The binding site on Shewanella RcsF poses a problem of mixed chemistry. Its strands expose methionine, isoleucine, leucine and alanine among charged side chains, and an adjoining loop is acidic. A binder has to cover the nonpolar surface while accommodating the charges around it.

Target sequence: MKVAFPVVSLSLLLLSGCSNYTFHSNLDKDEINNYFKPSQVTLYENRMPDAPYTALGMIEGTDCQIDENASPASVANARTDARRKAADKNANGIIMQKCAAIPEPAEGCFTRTLCIGQAIKVSGQ

Starting binder, a 73-residue helical miniprotein: SDLDDIIRYLRRVIREIANLPNSPDRRAKKREIRIKLSVLEKMVDQKIRDREARRQLLELVEFLFEIVRSFAD

Predicted starting complex, target first:
């Protein structure tokens, strides 16, 4: 999330502006929750949940290298984006995930990755 | 570019698959989507020059065929 980036970027720039990294700032609560919300979604790769679940629909996670000098799009970032979108649907899991990486420029991205899966809500989790 | 067209089309088809549960005529929509997936498969095979990207995209298209097949009519 770009709005948390001053907080995160400031942390990374800690060495140049030492005391600035201590921002226990109010921007942090909602932005921190949004940053960590995807980690609450379990990826079920090559397996199914051990408990009953409800299907919440298909989701697509993406990553796009907009700047030619930035890091290439990664499957990891696309998976994180998929988890975020699943969490927005109140899911706690994703099943049947498949990913593709495209190293050629298209649609404003120098490189792109995407992951497709089904968002689910597993009982008792 | 041809890649731009493929990516745009792929994402449209993915959205149509995501909306299948809400379709009033699911059998007809599945048939339409399978036709679009066949066109997409051909476009990827013919126009994507990077071998690894082509392989991954073709595998993704095959995955989408399986997803569509799994929906009840």
């Amino acid at each position: 999330m770009k709005v948390a980036f001053p907080v995160v970027s400031l942390s990374l720039l800690l060495l140049s502006g030492c005391s600035n990294y201590t921002f226990h700032s109010n921007l942090d609560k909602d932005e921190i929750n949004n940053y960590f919300k995807p980690s609450q979604v379990t990826l079920y790769e090559n397996r199914m949940p051990d408990a009953p679940y409800t299907a919440l629909g298909m989701i697509e996670g993406t990553d796009c290298q907009i700047d030619e000098n930035a890091s290439p799009a990664s499957v990891a970032n696309a998976r994180t984006d998929a988890r975020r979108k699943a969490a927005d649907k109140n899911a706690n899991g994703i099943i049947m995930q498949k990913c593709a990486a495209i190293p050629e420029p298209a649609e404003g991205c120098f490189t792109r990755t995407l992951c497709i899966g089904q968002a689910i809500k597993v009982s008792g989790q | 570019s041809d890649l731009d067209d493929i990516i745009r089309y792929l994402r449209r088809v993915i959205r149509e698959i995501a909306n299948l549960p809400n379709s009033p005529d699911r059998r007809a929509k599945k048939r339409e989507i399978r036709i679009k997936l066949s066109v997409l498969e051909k476009m990827v095979d013919q126009k994507i020059r990077d071998r690894e990207a082509r392989r991954q995209l073709l595998e993704l298209v095959e995955f989408l065929f399986e997803i569509v097949r799994s929906f009840a009519d």

All structures and changes in binding came from computation, not experiment. Each design carried one or two swaps in the binder and was compared with the baseline, the best design up to that point. At the start, binder helix 1 ran along the target's acidic loop and nearby strands, while helix 3 lay across the strands.

## Design 1: Leu57 to Lys

Swapping Leu57 to Lys was expected to reduce affinity sharply. The leucine, in helix 3, had only grazed the target's Ala100 and Ile102. The variant could not be placed reliably on the target, but a charge beside these nonpolar residues was plausibly costly.

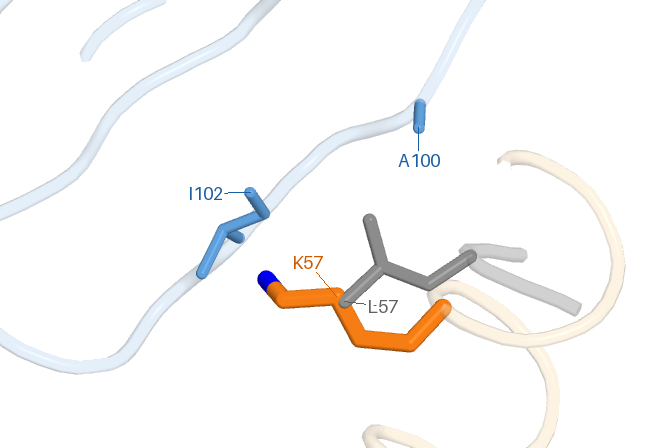
Leu57 to Lys overlaid on the earlier pose near Ala100 and Ile102, with the old side chain gray, the new one orange and target residues blue. Here and below, any dashes link polar atoms that lie close in one sampled model; only those that persist from model to model count as bonds in the text.

## Design 2: Glu59 to Tyr

For Glu59 to Tyr, a large reduction in affinity was predicted. This helix 3 glutamate had made no persistent contact with the target, and the variant's binding position was uncertain. The contacts therefore left the loss unexplained.

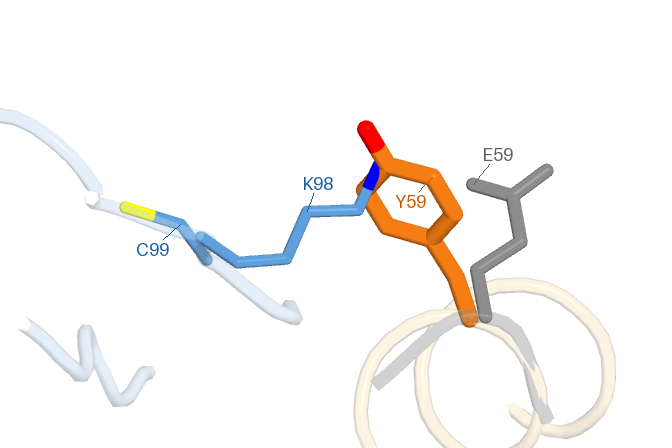
Glu59 to Tyr overlaid on the earlier pose, near target Lys98 and Cys99.

## Design 3: Phe63 to Ala

The swap of Phe63 to Ala was expected to enhance affinity greatly, and it became the baseline. From helix 3, the ring had rested against the target's Met96, Gln97, Lys98 and Ile116, whereas alanine reached only Ile116. Binder Ile7 lost contact with target Arg112, but binder Glu59 and Ile67 now met target Lys98 and Gln97, respectively. The bulky ring may have kept the helix from settling onto the strands.

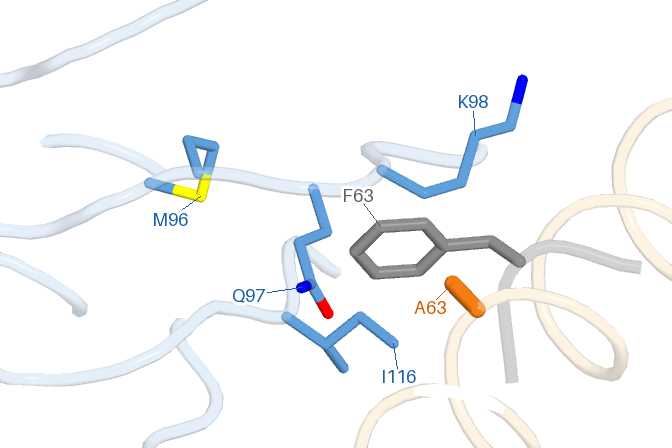
Phe63 to Ala, with target Met96, Gln97, Lys98 and Ile116.

## Design 4: Ala18 to Ile and Phe71 to Tyr

Together, Ala18 to Ile and Phe71 to Tyr were expected to enhance affinity, and both were carried into the baseline. The old residues had only brushed the target's Met58. Ile18, in helix 1, now pressed against it, as did binder Leu64, while Tyr71, just beyond helix 3, hydrogen-bonded to its backbone. Closer enclosure of this greasy methionine probably helped, although neither swap was tested alone.

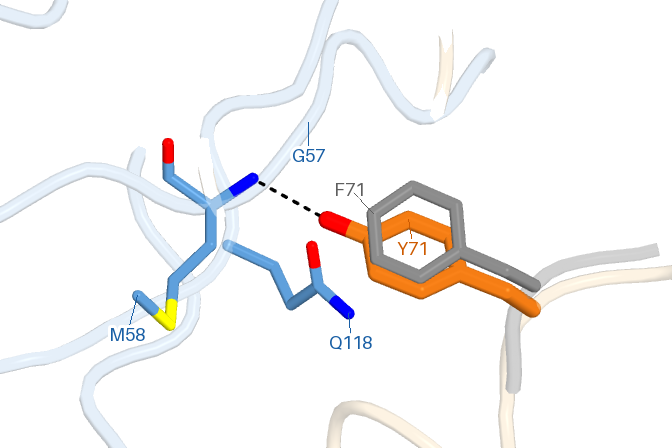
Phe71 to Tyr, with target Gly57, Met58 and Gln118.

## Design 5: Asp4 to Ser

Asp4 to Ser left expected affinity about the same. In helix 1, the aspartate had touched target Ala106 and hydrogen-bonded to the backbone of Glu107, despite their like charges. Serine kept only a simple contact with Glu107, and binder Ile7 also lost Ala106. Relief from repulsion may have offset these losses.

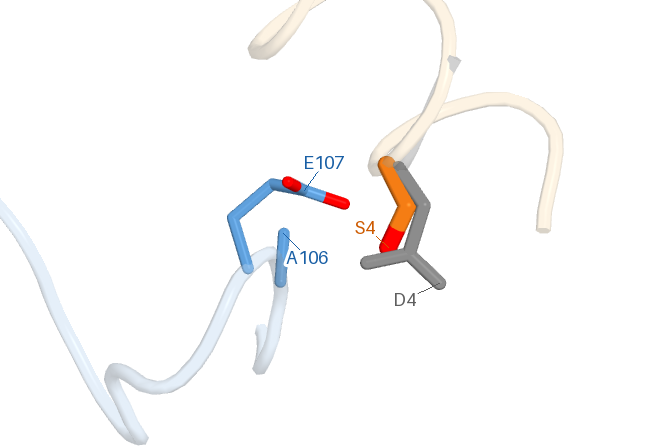
Asp4 to Ser, beside target Ala106 and Glu107.

## Design 6: Tyr71 to Gln

No appreciable change in affinity was predicted for Tyr71 to Gln. Glutamine gave up the hydrogen bond to the target's Met58 backbone and hardly reached that residue. The bond thus appeared dispensable.

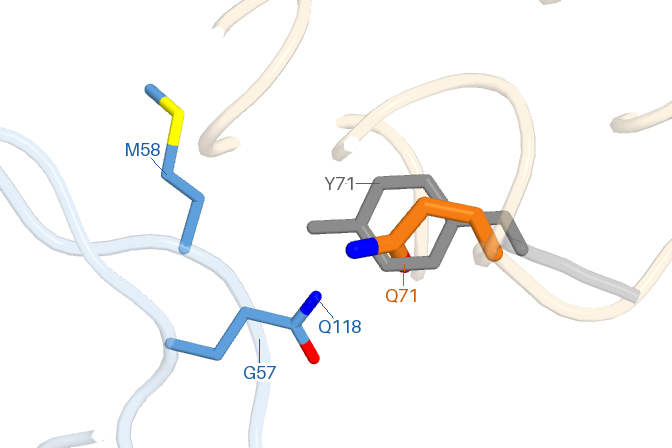
Tyr71 to Gln, near target Gly57, Met58 and Gln118.

## Design 7: Asp4 to Glu and Ile17 to Ser

Combining Asp4 to Glu with Ile17 to Ser was expected to reduce affinity substantially. Glu4 preserved the aspartate's interactions and added contact with target Glu107. Ser17, in helix 1, still touched target Met58, but binder Ile18 no longer did. New contacts from binder Arg11, Ile14 and Pro21 to target Glu60, Ile116 and Gly57, respectively, did not compensate. Poorer nonpolar cover for Met58 was a likely cause, though the swaps were not separated.

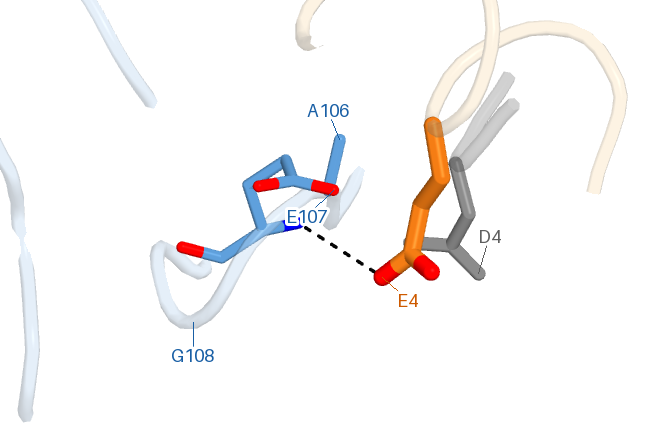
Asp4 to Glu, with target Ala106, Glu107 and Gly108.

## Design 8: Arg8 to Lys

With Arg8 to Lys, expected affinity held steady. The helix 1 arginine had formed a salt bridge with target Glu107, and lysine stayed against that residue without the bridge. Keeping a positive charge near the acidic loop may have been enough.

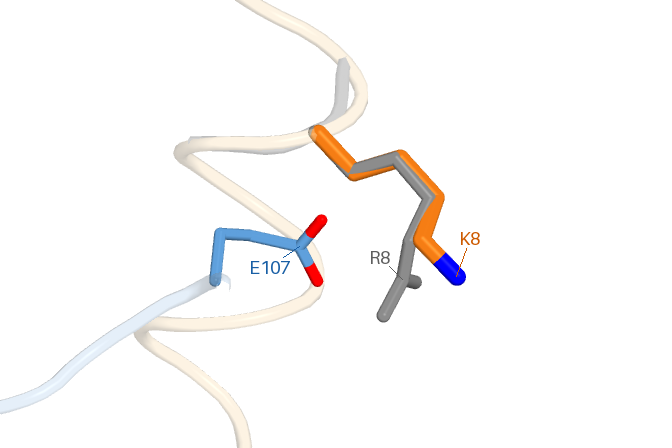
Arg8 to Lys beside target Glu107, with the old binder overlaid on the new pose.

## Design 9: Arg11 to Thr

Arg11 to Thr was expected neither to enhance nor to reduce affinity. The arginine, in helix 1, had sat near the target's similarly charged Arg112, while threonine made no lasting contact. Any repulsion between the arginines was apparently minor.

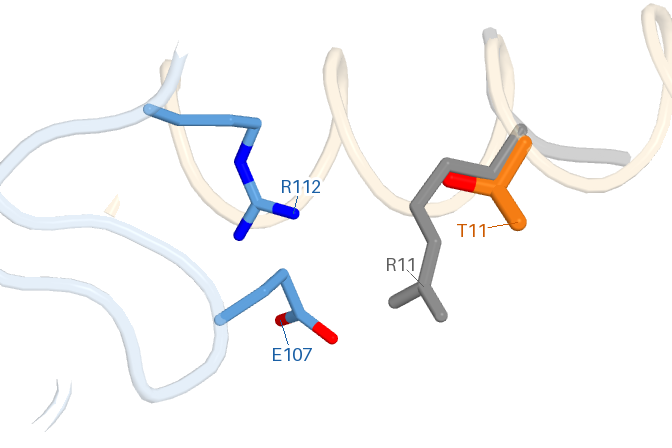
Arg11 to Thr, near target Glu107 and Arg112.

## Design 10: Glu66 to Asp

Shortening Glu66 to Asp had little effect on predicted affinity. The helix 3 glutamate had only skimmed target Gln97, and aspartate fell short of it, consistent with a peripheral position.

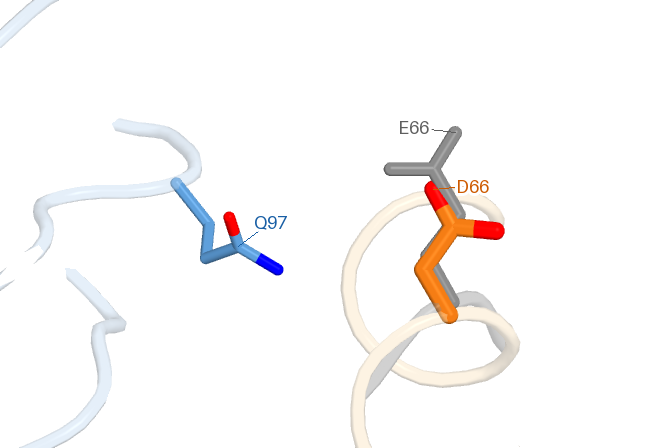
Glu66 to Asp, near target Gln97.

## Design 11: Leu3 to Ile

Expected affinity was essentially unchanged by Leu3 to Ile. At the start of helix 1, both isomers lay against the target's Ile102, Glu104 and Ala106, suggesting that either supplied suitable nonpolar bulk. Elsewhere, binder Ile7 regained target Arg112, while binder Asp50 and Leu60 drew away from target Glu104 and Leu114, respectively.

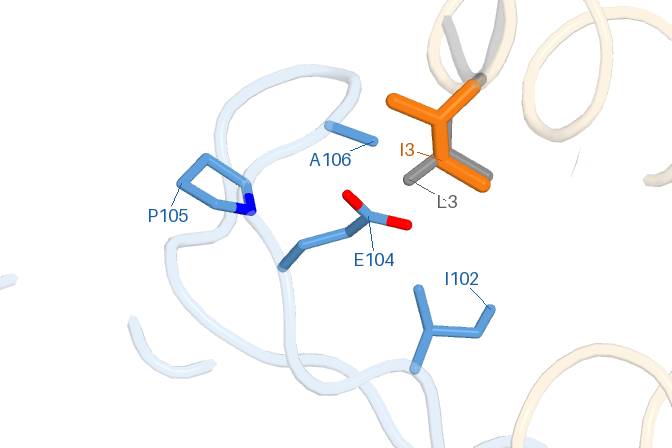
Leu3 to Ile, with target Ile102, Glu104, Pro105 and Ala106.

## Design 12: Ile7 to Leu

The swap of Ile7 to Leu was predicted to leave affinity much as it was. This helix 1 position kept its contact with target Glu107 and traded Ala106 for Arg112. Either aliphatic shape seemed able to lie along these residues.

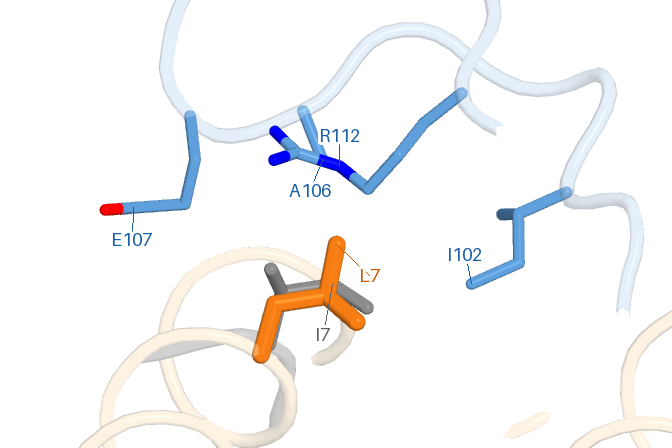
Ile7 to Leu, with target Ile102, Ala106, Glu107 and Arg112.

## Design 13: Asp4 to Ser and Ile17 to Val

Pairing Asp4 to Ser with Ile17 to Val produced no clear shift in expected affinity. Ser4 behaved as before, and Val17 stayed against target Met58. Among several rearrangements, binder Arg11 formed a salt bridge with target Glu60, and binder Tyr71 lost its hydrogen bond. Valine's acceptance fitted the idea that position 17 needed nonpolar character more than a particular size.

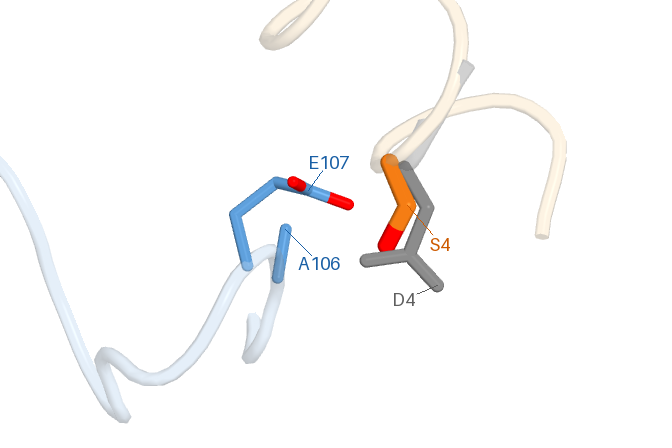
Asp4 to Ser, next to target Ala106 and Glu107.

## Design 14: Asp4 to Ser and Asp50 to Ser

Affinity was expected to stay level after Asp4 to Ser and Asp50 to Ser. These swaps removed negative charges near the target's Glu107 and Glu104, and Ser50, in a binder loop, scarcely reached the latter. Binder Gln56 gained a hydrogen bond to target Lys98 and binder Ala63 touched Ile116, while binder Leu60 lost Leu114. Easing repulsion at the acidic loop brought no evident net benefit.

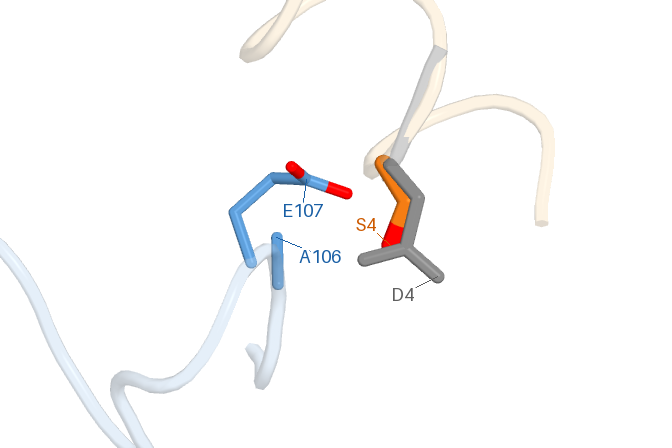
Asp4 to Ser, shown with target Ala106 and Glu107.

## Design 15: Gln56 to Arg and Glu59 to Asn

A steep reduction in affinity was expected from Gln56 to Arg with Glu59 to Asn. In the baseline, these helix 3 residues had respectively touched target Ala100 and formed a salt bridge with target Lys98. No dependable binding position emerged for the variant. Removing the lysine's acidic partner while adding a positive charge nearby could explain the loss, but neither swap was isolated.

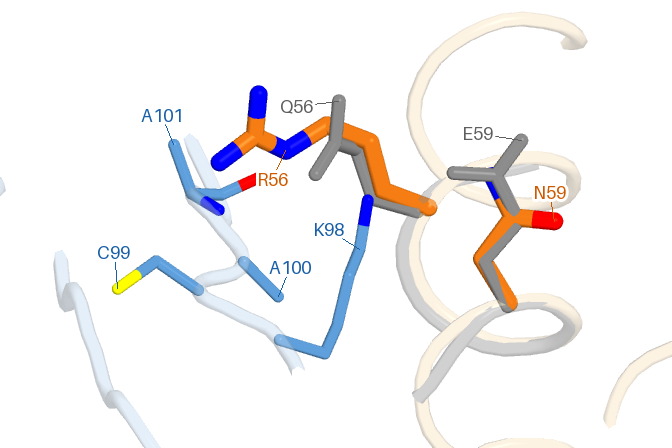
Gln56 to Arg and Glu59 to Asn overlaid on the earlier pose, near target Lys98 through Ala101.

## Design 16: Gln56 to Ala

Trimming Gln56 to Ala made little difference to expected affinity. Alanine retained the contact with target Ala100, although binder Leu60 lost target Leu114. The glutamine's amide appeared unnecessary against this small nonpolar partner.

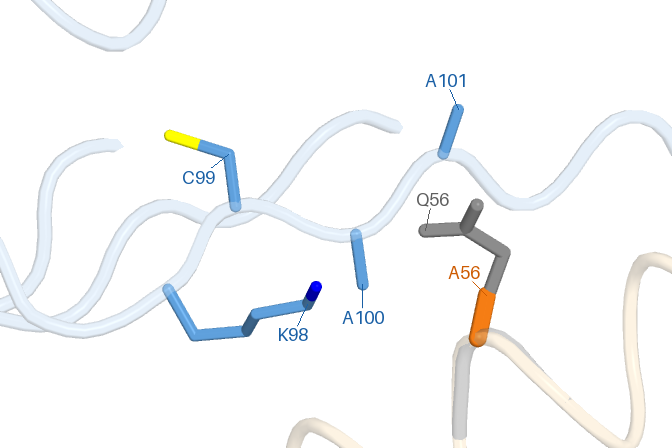
Gln56 to Ala, with target Lys98 through Ala101.

## Design 17: Gln56 to Trp and Tyr71 to Val

Gln56 to Trp together with Tyr71 to Val was expected to reduce affinity markedly. Tryptophan spread across the target's Cys99, Ala100 and Ala101, while Val71 made no sustained contact. Binder Ile14, Ile17 and Leu64 all left target Met58, although Ile14 reached Ile116 and binder Arg11 paired with target Glu60. The large ring may have levered the binder off Met58, but valine could also have contributed.

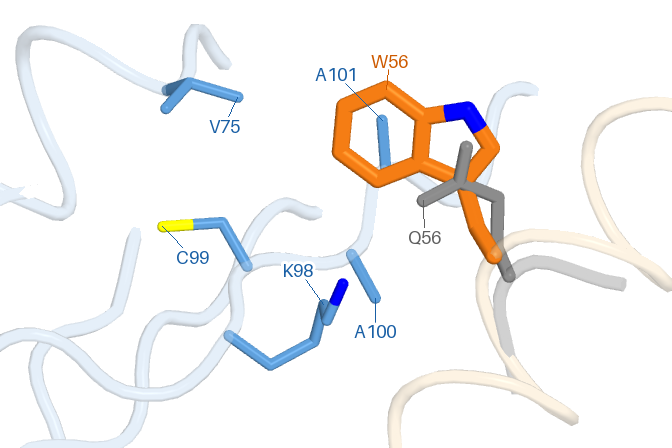
Gln56 to Trp, with target Val75 and Lys98 through Ala101.

## What the target favored

Design 4 was the best overall. It carried Phe63 to Ala, Ala18 to Ile and Phe71 to Tyr, had a confidently modelled interface, and was expected to enhance affinity greatly over the starting binder.

Final sequence: SDLDDIIRYLRRVIREIINLPNSPDRRAKKREIRIKLSVLEKMVDQKIRDREARRQLLELVEALFEIVRSYAD

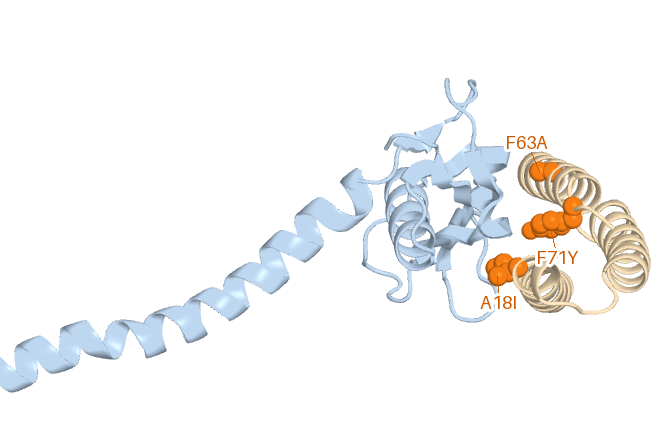
The final complex, with the target pale blue, the binder pale orange and side chains that differ from the start as orange spheres.

The predictions favored nonpolar cover for the target's strands. Binder Ile14, Ile17, Ile18, Leu64 and Ile67 surrounded target Met58, Leu60 lay over Ala100, Leu114 and Ile116, and Leu3 and Leu57 met Ile102. Similar aliphatic residues were tolerated at binder positions 3, 7 and 17. The clearest gain came from alanine in place of phenylalanine at position 63.

Among the polar contacts, the predictions favored keeping binder Glu59 opposite target Lys98, since both designs that replaced it fared poorly, though one preceded the salt bridge and the other carried a second swap. Binder positions 4, 8, 11, 50, 66 and 71 each accepted an alternative, and position 56 accommodated glutamine or alanine.

The predictions argued against a positive charge at binder position 57 and aromatic bulk at 59 or 63. Less certainly, because they came from paired swaps, they also argued against arginine or tryptophan at 56 and serine at 17. Overall, they favored helices seated closely on the strands, with aliphatic side chains enclosing the target's Met58.